The binder, a nanobody, covers a surface made mostly of strands on a DUF1934 family protein from a Mollicutes bacterium.

Target: MSKIQINSILKTSNEVIKKEFMGIIIDNKIIYDEDKIKVTILLNKDQLKMKRETSDYCISFAFSNNCTSKCVYNVKKPNMVIYLNVETKCLIIDDNRIIIEYDLYQEKELIESVMFELMYEVIR

Starting binder: QVQLQESGGGLVQAGGSLRLSCATSTHDFDRYVMAWFRQAPGKEREFVAVLSSSGDSTDYANSVKNRFTISRDNAKNTVYLQMNSLKPEDTAVYYCAAIDLRELILGRDGAFNWGQGTQVTVSS

Numbering runs sequentially along each chain, without an antibody scheme. The binder's framework covers target P78 and M80, CDR3 lies across a largely hydrophobic patch, and CDR2 meets target Q106, E107 and E109. Every structure and binding effect here is computed, with nothing measured.

Each mutant is built on and compared with the baseline, the best design so far. Substitutions are always in the binder.

## Mutant 1: CDR2 and CDR3

Q: Binder S53 hydrogen-bonds to target Q106 and E109, and binder I105 rests on target L104 and E112. With S53H+I105V, is the predicted complex more or less stable?

A: Less stable. Histidine lies against target Q106, E109 and I111 but keeps only the backbone hydrogen bond, while valine loses target E112. Either loss could be responsible.

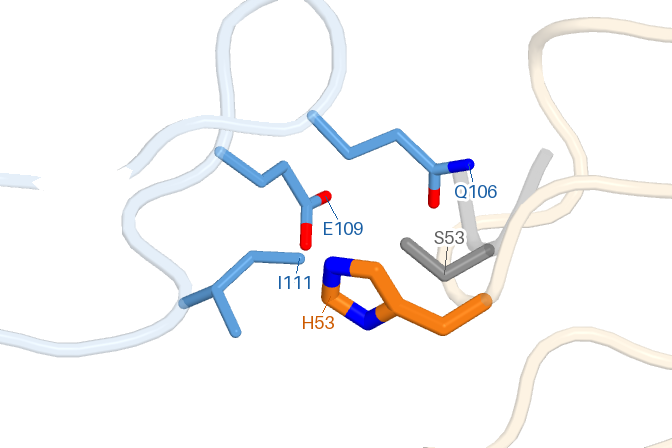
S53H (old side chain gray, new orange) with target Q106, E109 and I111 (blue). Each close-up shows one of several predicted models, with close polar atoms joined by dashes; the description keeps to bonds found in a majority of the models.

## Mutant 2: CDR3

Q: Binder L101 nestles among target L84, Q106 and I111. Does L101W reduce predicted affinity?

A: Yes, sharply. The model cannot place this mutant reliably, so its contacts are unknown. Tryptophan may be too bulky here.

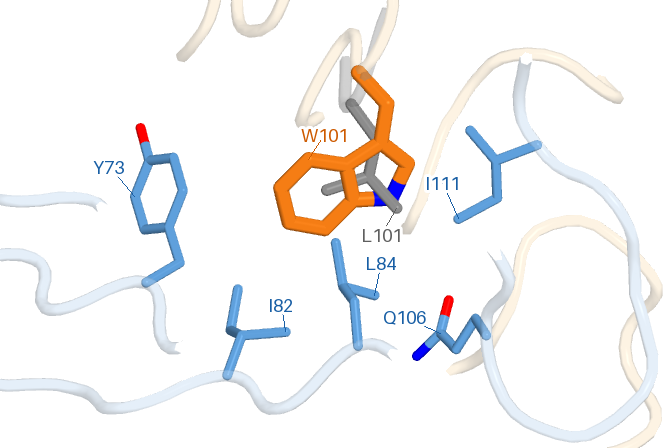
L101W with target L84, Q106 and I111.

## Mutant 3: CDR2

Q: Binder V50 touches target M80. How is V50F expected to change the interaction?

A: It weakens it. Phenylalanine still meets target M80, and binder G107 gains a backbone hydrogen bond to target Y57, but binder L104 loses target Y57 and I59. The larger ring may displace CDR3.

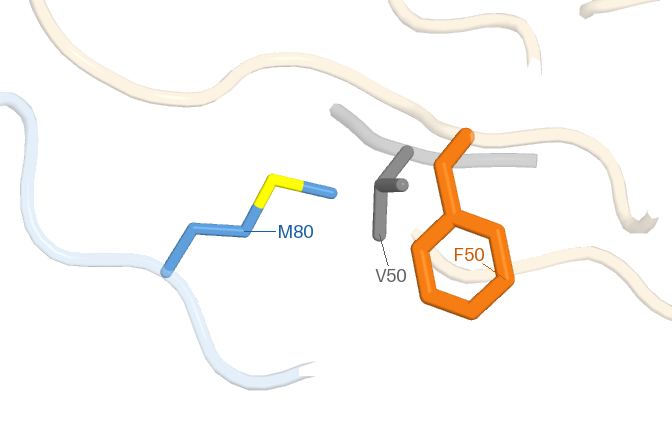
V50F with target M80.

## Mutant 4: CDR1

Q: Binder D30 only grazes target E109. Is D30E a predicted gain or loss for binding?

A: Neither. Glutamate finds no lasting partner, suggesting a peripheral position. Binder L104 loses target Y57 without evident cost.

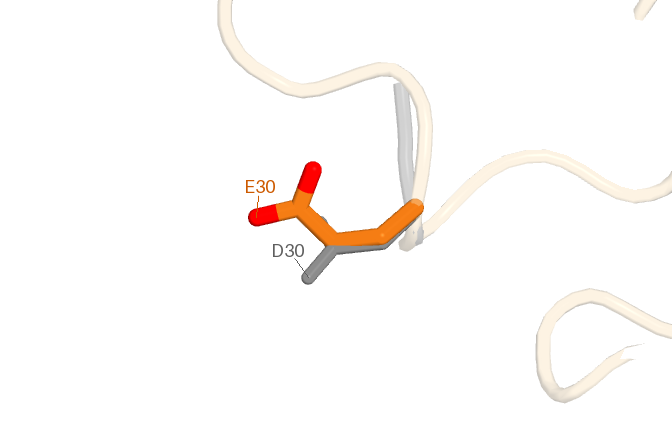
D30E, with no target residue near enough to draw.

## Mutant 5: CDR3

Q: Binder L104 sits against target Y57, I59 and Y73. Does L104V strengthen the modelled grip?

A: Yes, it does. Valine keeps target I59 and Y73, while binder L101 gains target Y73 and binder L106 gains target E15. A shorter hydrophobic side chain may let the loop settle closer. L104V joins the baseline.

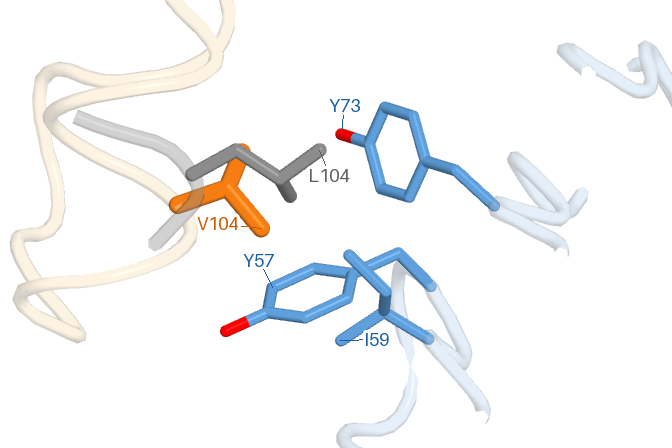
L104V with target Y57, I59 and Y73.

## Mutant 6: CDR3

Q: Binder R102 brushes target I111 and E112, and binder L106 leans on target E15. Could you tell me whether R102W+L106S improves predicted affinity?

A: No, affinity drops steeply. Tryptophan lies against target T12 and E15, while serine only skims target L10, I17, E34 and R52. Losing a positive charge near glutamates or losing leucine's packing could each contribute.

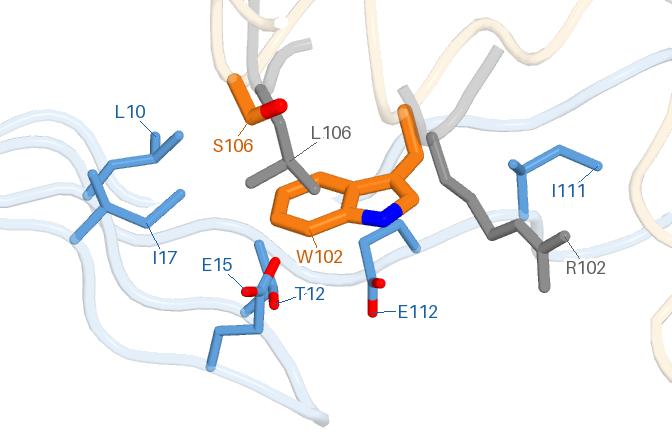
R102W+L106S with target T12, E15, I17, I111 and E112.

## Mutant 7: CDR3

Q: Binder I99 contacts target Y73. With I99W, is the computed complex more or less stable?

A: Less stable. Tryptophan reaches target V75 and M80 as well as Y73, so the contacts alone do not explain the loss. Crowding is one possibility.

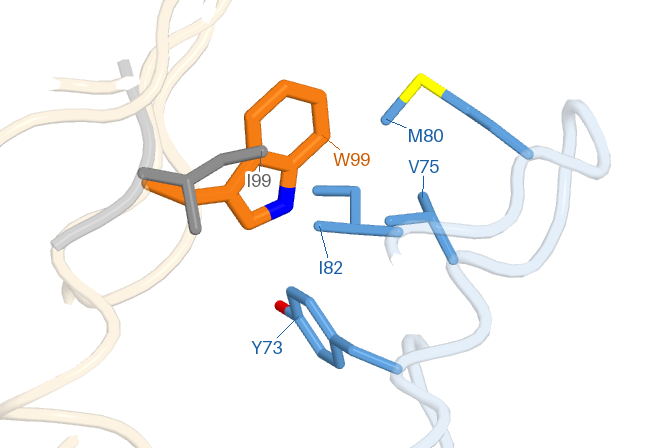
I99W with target Y73, V75 and M80.

## Mutant 8: CDR3

Q: Binder R108 forms a salt bridge with target E15. Does R108E reduce predicted affinity?

A: Yes, it reduces it. The bridge disappears and glutamate finds no regular partner, probably because like charges now stand where opposite ones attracted.

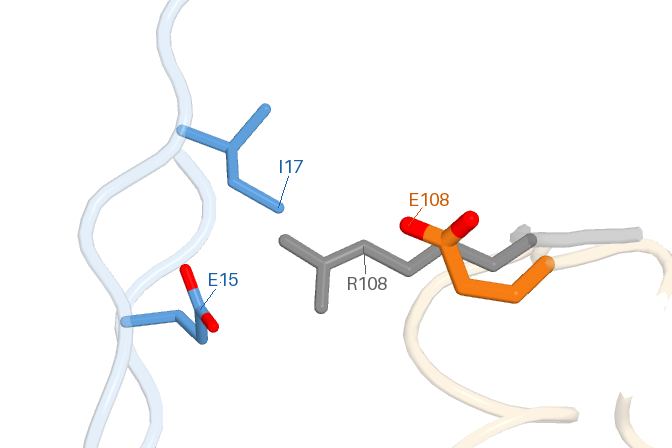
R108E with target E15 and I17.

## Mutant 9: CDR3

Q: Binder I105 touches target L104, E112 and V114. How does I105F change the modelled interaction?

A: It weakens it. The ring keeps target V114 but trades L104 and E112 for F61 and Y102, and binder L106 loses target E15. Accommodating the ring may shift the loop.

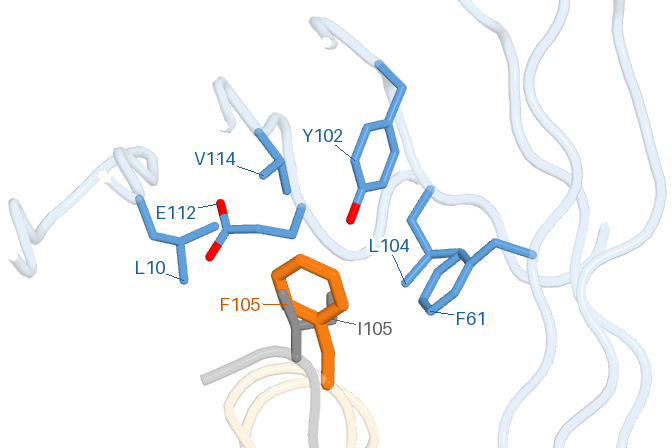
I105F with target F61, Y102, L104 and V114.

## Mutant 10: CDR1

Q: Binder D30 lies at the edge of target E109. Is D30S an expected gain or loss for binding?

A: Neither. Serine is just as loosely engaged, and binder I99 loses target Y73 with little effect. Charge seems unimportant here.

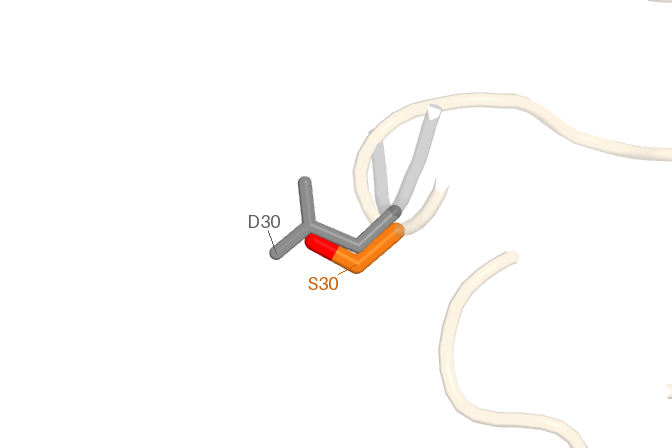
D30S, with no target residue close enough to show.

## Mutant 11: CDR2

Q: Binder S57 hydrogen-bonds to target E107 through both backbone and side chain. Does S57K strengthen the predicted grip?

A: No, it weakens it. Lysine touches target E107 but loses those bonds. Binder L101 gains target Q106, yet it and binder I99 lose target Y73, and binder L106 loses target E15. Opposite charge apparently cannot replace serine's close fit.

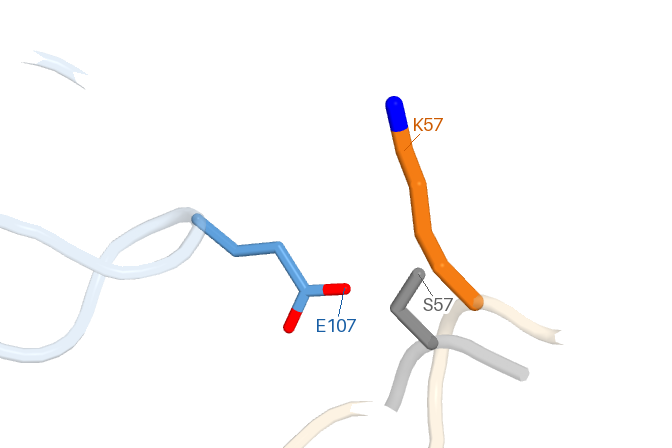
S57K with target E107.

## Mutant 12: CDR3

Q: Binder R102 lightly touches target I111 and E112. Can you say whether R102I improves computed affinity?

A: No, affinity drops. Isoleucine grazes the same residues, while binder L101 loses target Y73 and binder L106 loses target E15. Arginine may steady the loop through its charge or the hydrogen bond to target I111's backbone seen in the starting design.

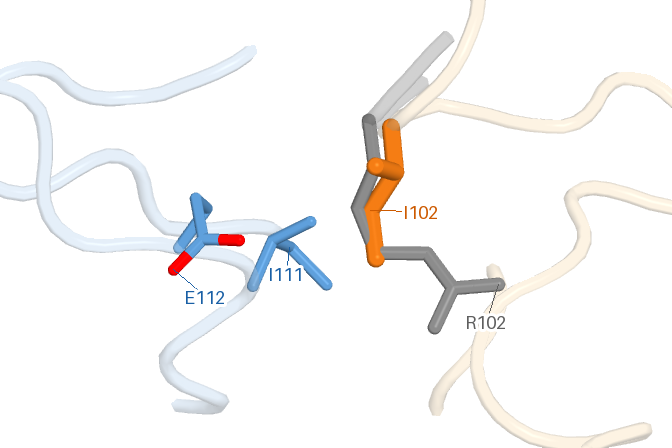
R102I with target I111 and E112.

## Mutant 13: CDR2

Q: Binder D56 just reaches target E107. With D56R, is the predicted complex more or less stable?

A: More stable. Arginine only brushes target E107, K108 and E109, so the gain is probably electrostatic, with attraction replacing repulsion beside the glutamates. D56R joins the baseline.

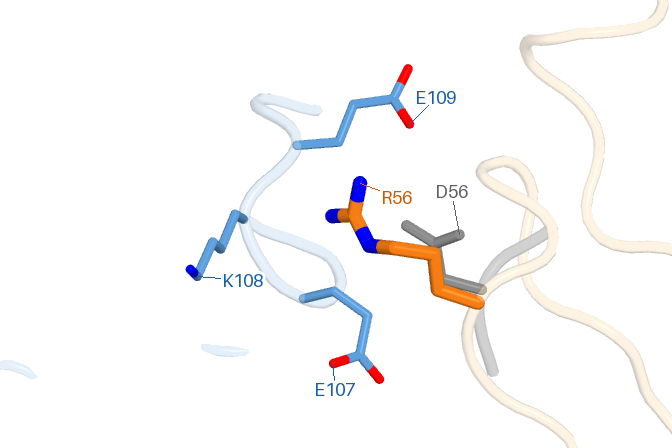
D56R with target E107, K108 and E109.

## Mutant 14: CDR2 and CDR3

Q: Binder S54 skims target E107 and E109, and binder L101 fits against target Y73, L84 and I111. Does S54I+L101Y reduce expected affinity?

A: Yes, greatly. Isoleucine presses against both glutamates. Tyrosine trades target Y73 for I82 and Q106, hydrogen-bonding to the latter. Binder V104 gains target I59, and binder L106 loses target E15. A large ring at binder position 101 is again suspect, but covering charges with isoleucine could also be costly.

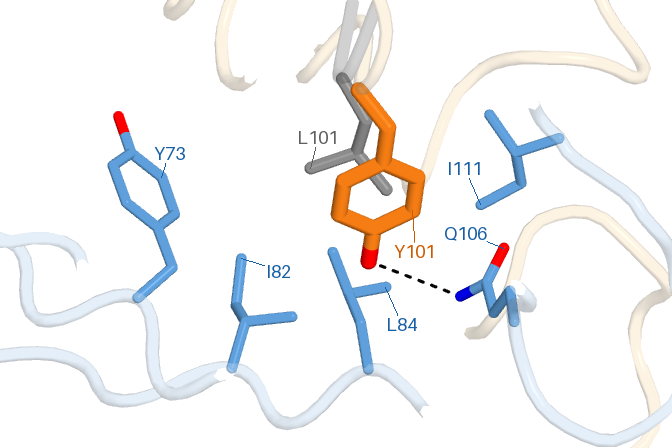
L101Y with target Y73, I82, L84, Q106 and I111.

## Mutant 15: CDR2

Q: Binder S53 hydrogen-bonds to target Q106 through backbone and side chain. How does S53R change the predicted interaction?

A: It likely doesn't. Arginine keeps the backbone bond and redirects its side chain to the backbone of target L110, perhaps an even trade. Binder S57 packs less against target E107, and binder I105 loses target E112.

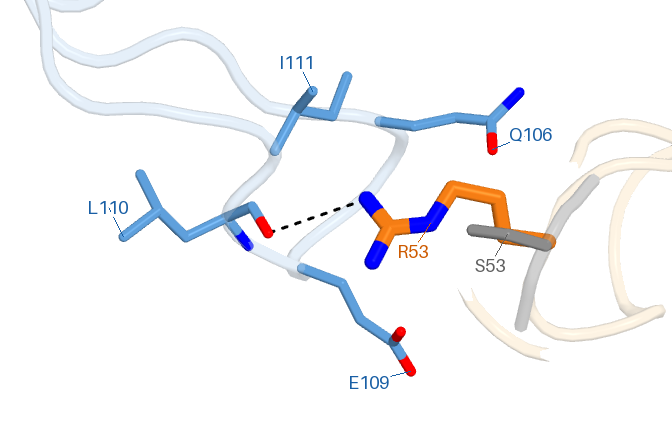
S53R with target Q106, E109 and L110.

## Mutant 16: CDR3

Q: Binder I105 rests on target L104 and E112. Is I105V alone a computed gain or loss for binding?

A: A loss. Valine only grazes target L10, Y102, L104 and V114, and could account for mutant 1's decline. With phenylalanine also faring worse, isoleucine seems the best fit of the three.

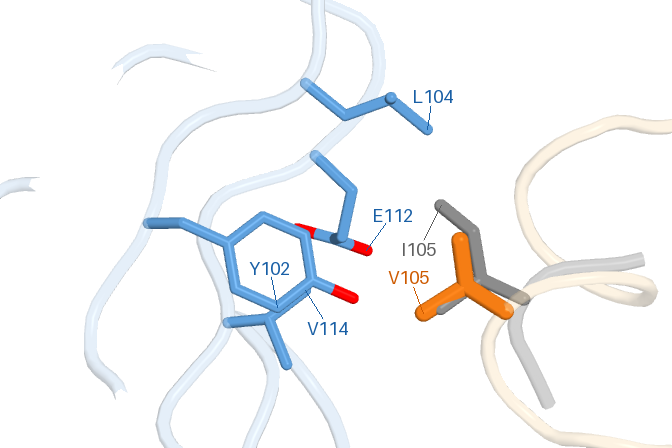
I105V with target Y102, L104, E112 and V114.

## Mutant 17: CDR3

Q: Binder A111 has no consistent target contact, and binder F112 covers target V75 and M80. Does A111S+F112L strengthen the modelled grip?

A: Yes, it strengthens it. Serine hydrogen-bonds to target D56, and leucine keeps both hydrophobic partners. Binder R56 gains a salt bridge with target E109 and binder V104 reaches target Y57, although binder S53 loses its backbone bond to target Q106 and binder I105 loses target E112. The new bond, the reduced bulk or both may help. Both substitutions join the baseline.

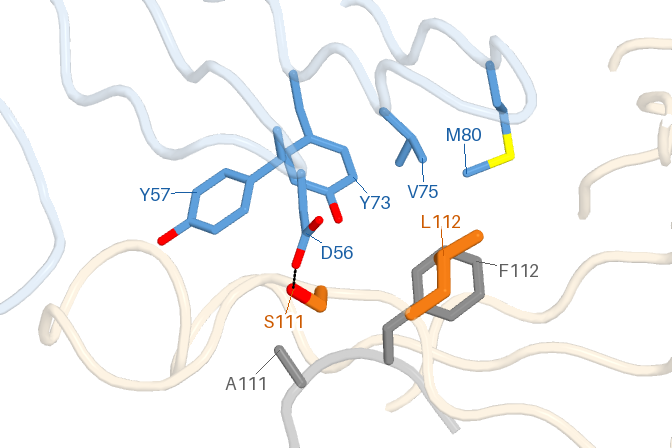
A111S+F112L with target D56, V75 and M80.

## Mutant 18: CDR2

Q: Binder S53 now only brushes target Q106. Could you tell me whether S53R improves this baseline's predicted affinity?

A: No, affinity is steady. The backbone bond to target Q106 returns, and binder S52, S54 and S57 hydrogen-bond to target E107. However, binder S54 and R56 lose target E109, salt bridge included. These changes may cancel, and the baseline stays.

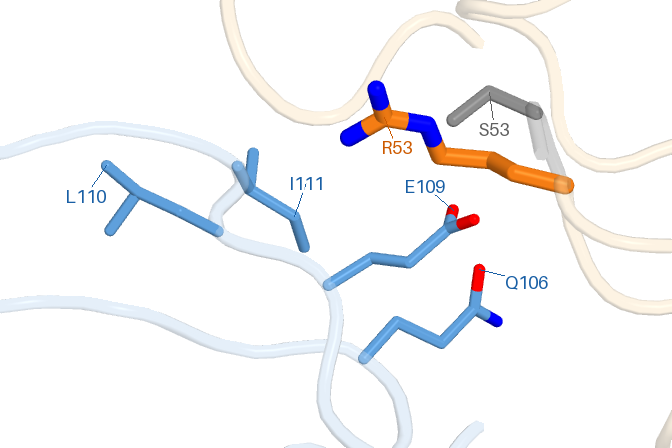
S53R with target Q106, E109 and L110.

## What the target wants

The best design carries D56R+L104V+A111S+F112L. It is predicted to bind far better than the start, with a confidently modelled interface.

Final binder: QVQLQESGGGLVQAGGSLRLSCATSTHDFDRYVMAWFRQAPGKEREFVAVLSSSGRSTDYANSVKNRFTISRDNAKNTVYLQMNSLKPEDTAVYYCAAIDLREVILGRDGSLNWGQGTQVTVSS

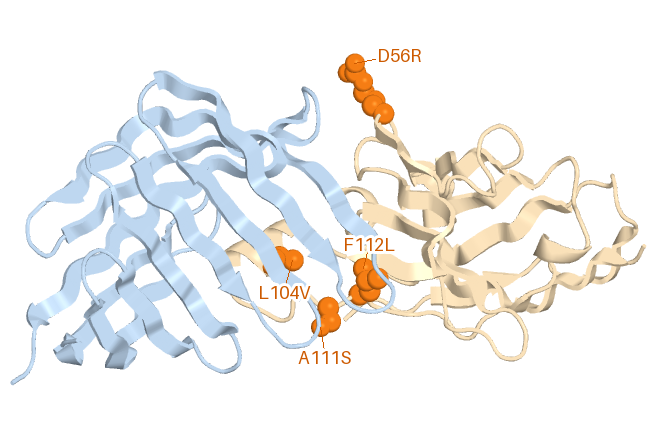
The whole final complex, with the target pale blue, the binder pale orange and the changed side chains as orange spheres.

The predictions favor modest aliphatic side chains over the hydrophobic patch: binder I99 and L101 against target Y73, with L101 also reaching target L84 and I111; binder V104 against target Y57, I59 and Y73; and binder I105 against target L104. Binder V50 and L112 cover target M80, and the framework's F37, R45, F47 and W114 enclose target P78 and M80.

Around that patch, they favor positive or hydrogen-bonding partners: binder R56 near target E107 and E109, binder R108 opposite target E15, binder R102 at target I111's backbone, and binder S57 beside target E107. Binder S111, reaching target D56, is supported only together with L112. Binder positions 30 and 53 tolerate some change.

The predictions argue against introducing aromatic rings at binder positions 50, 99, 101 and 105, shortening binder I105, replacing binder S57 with lysine, removing binder R102's charge, and placing acids opposite the target's glutamates at binder positions 56 and 108.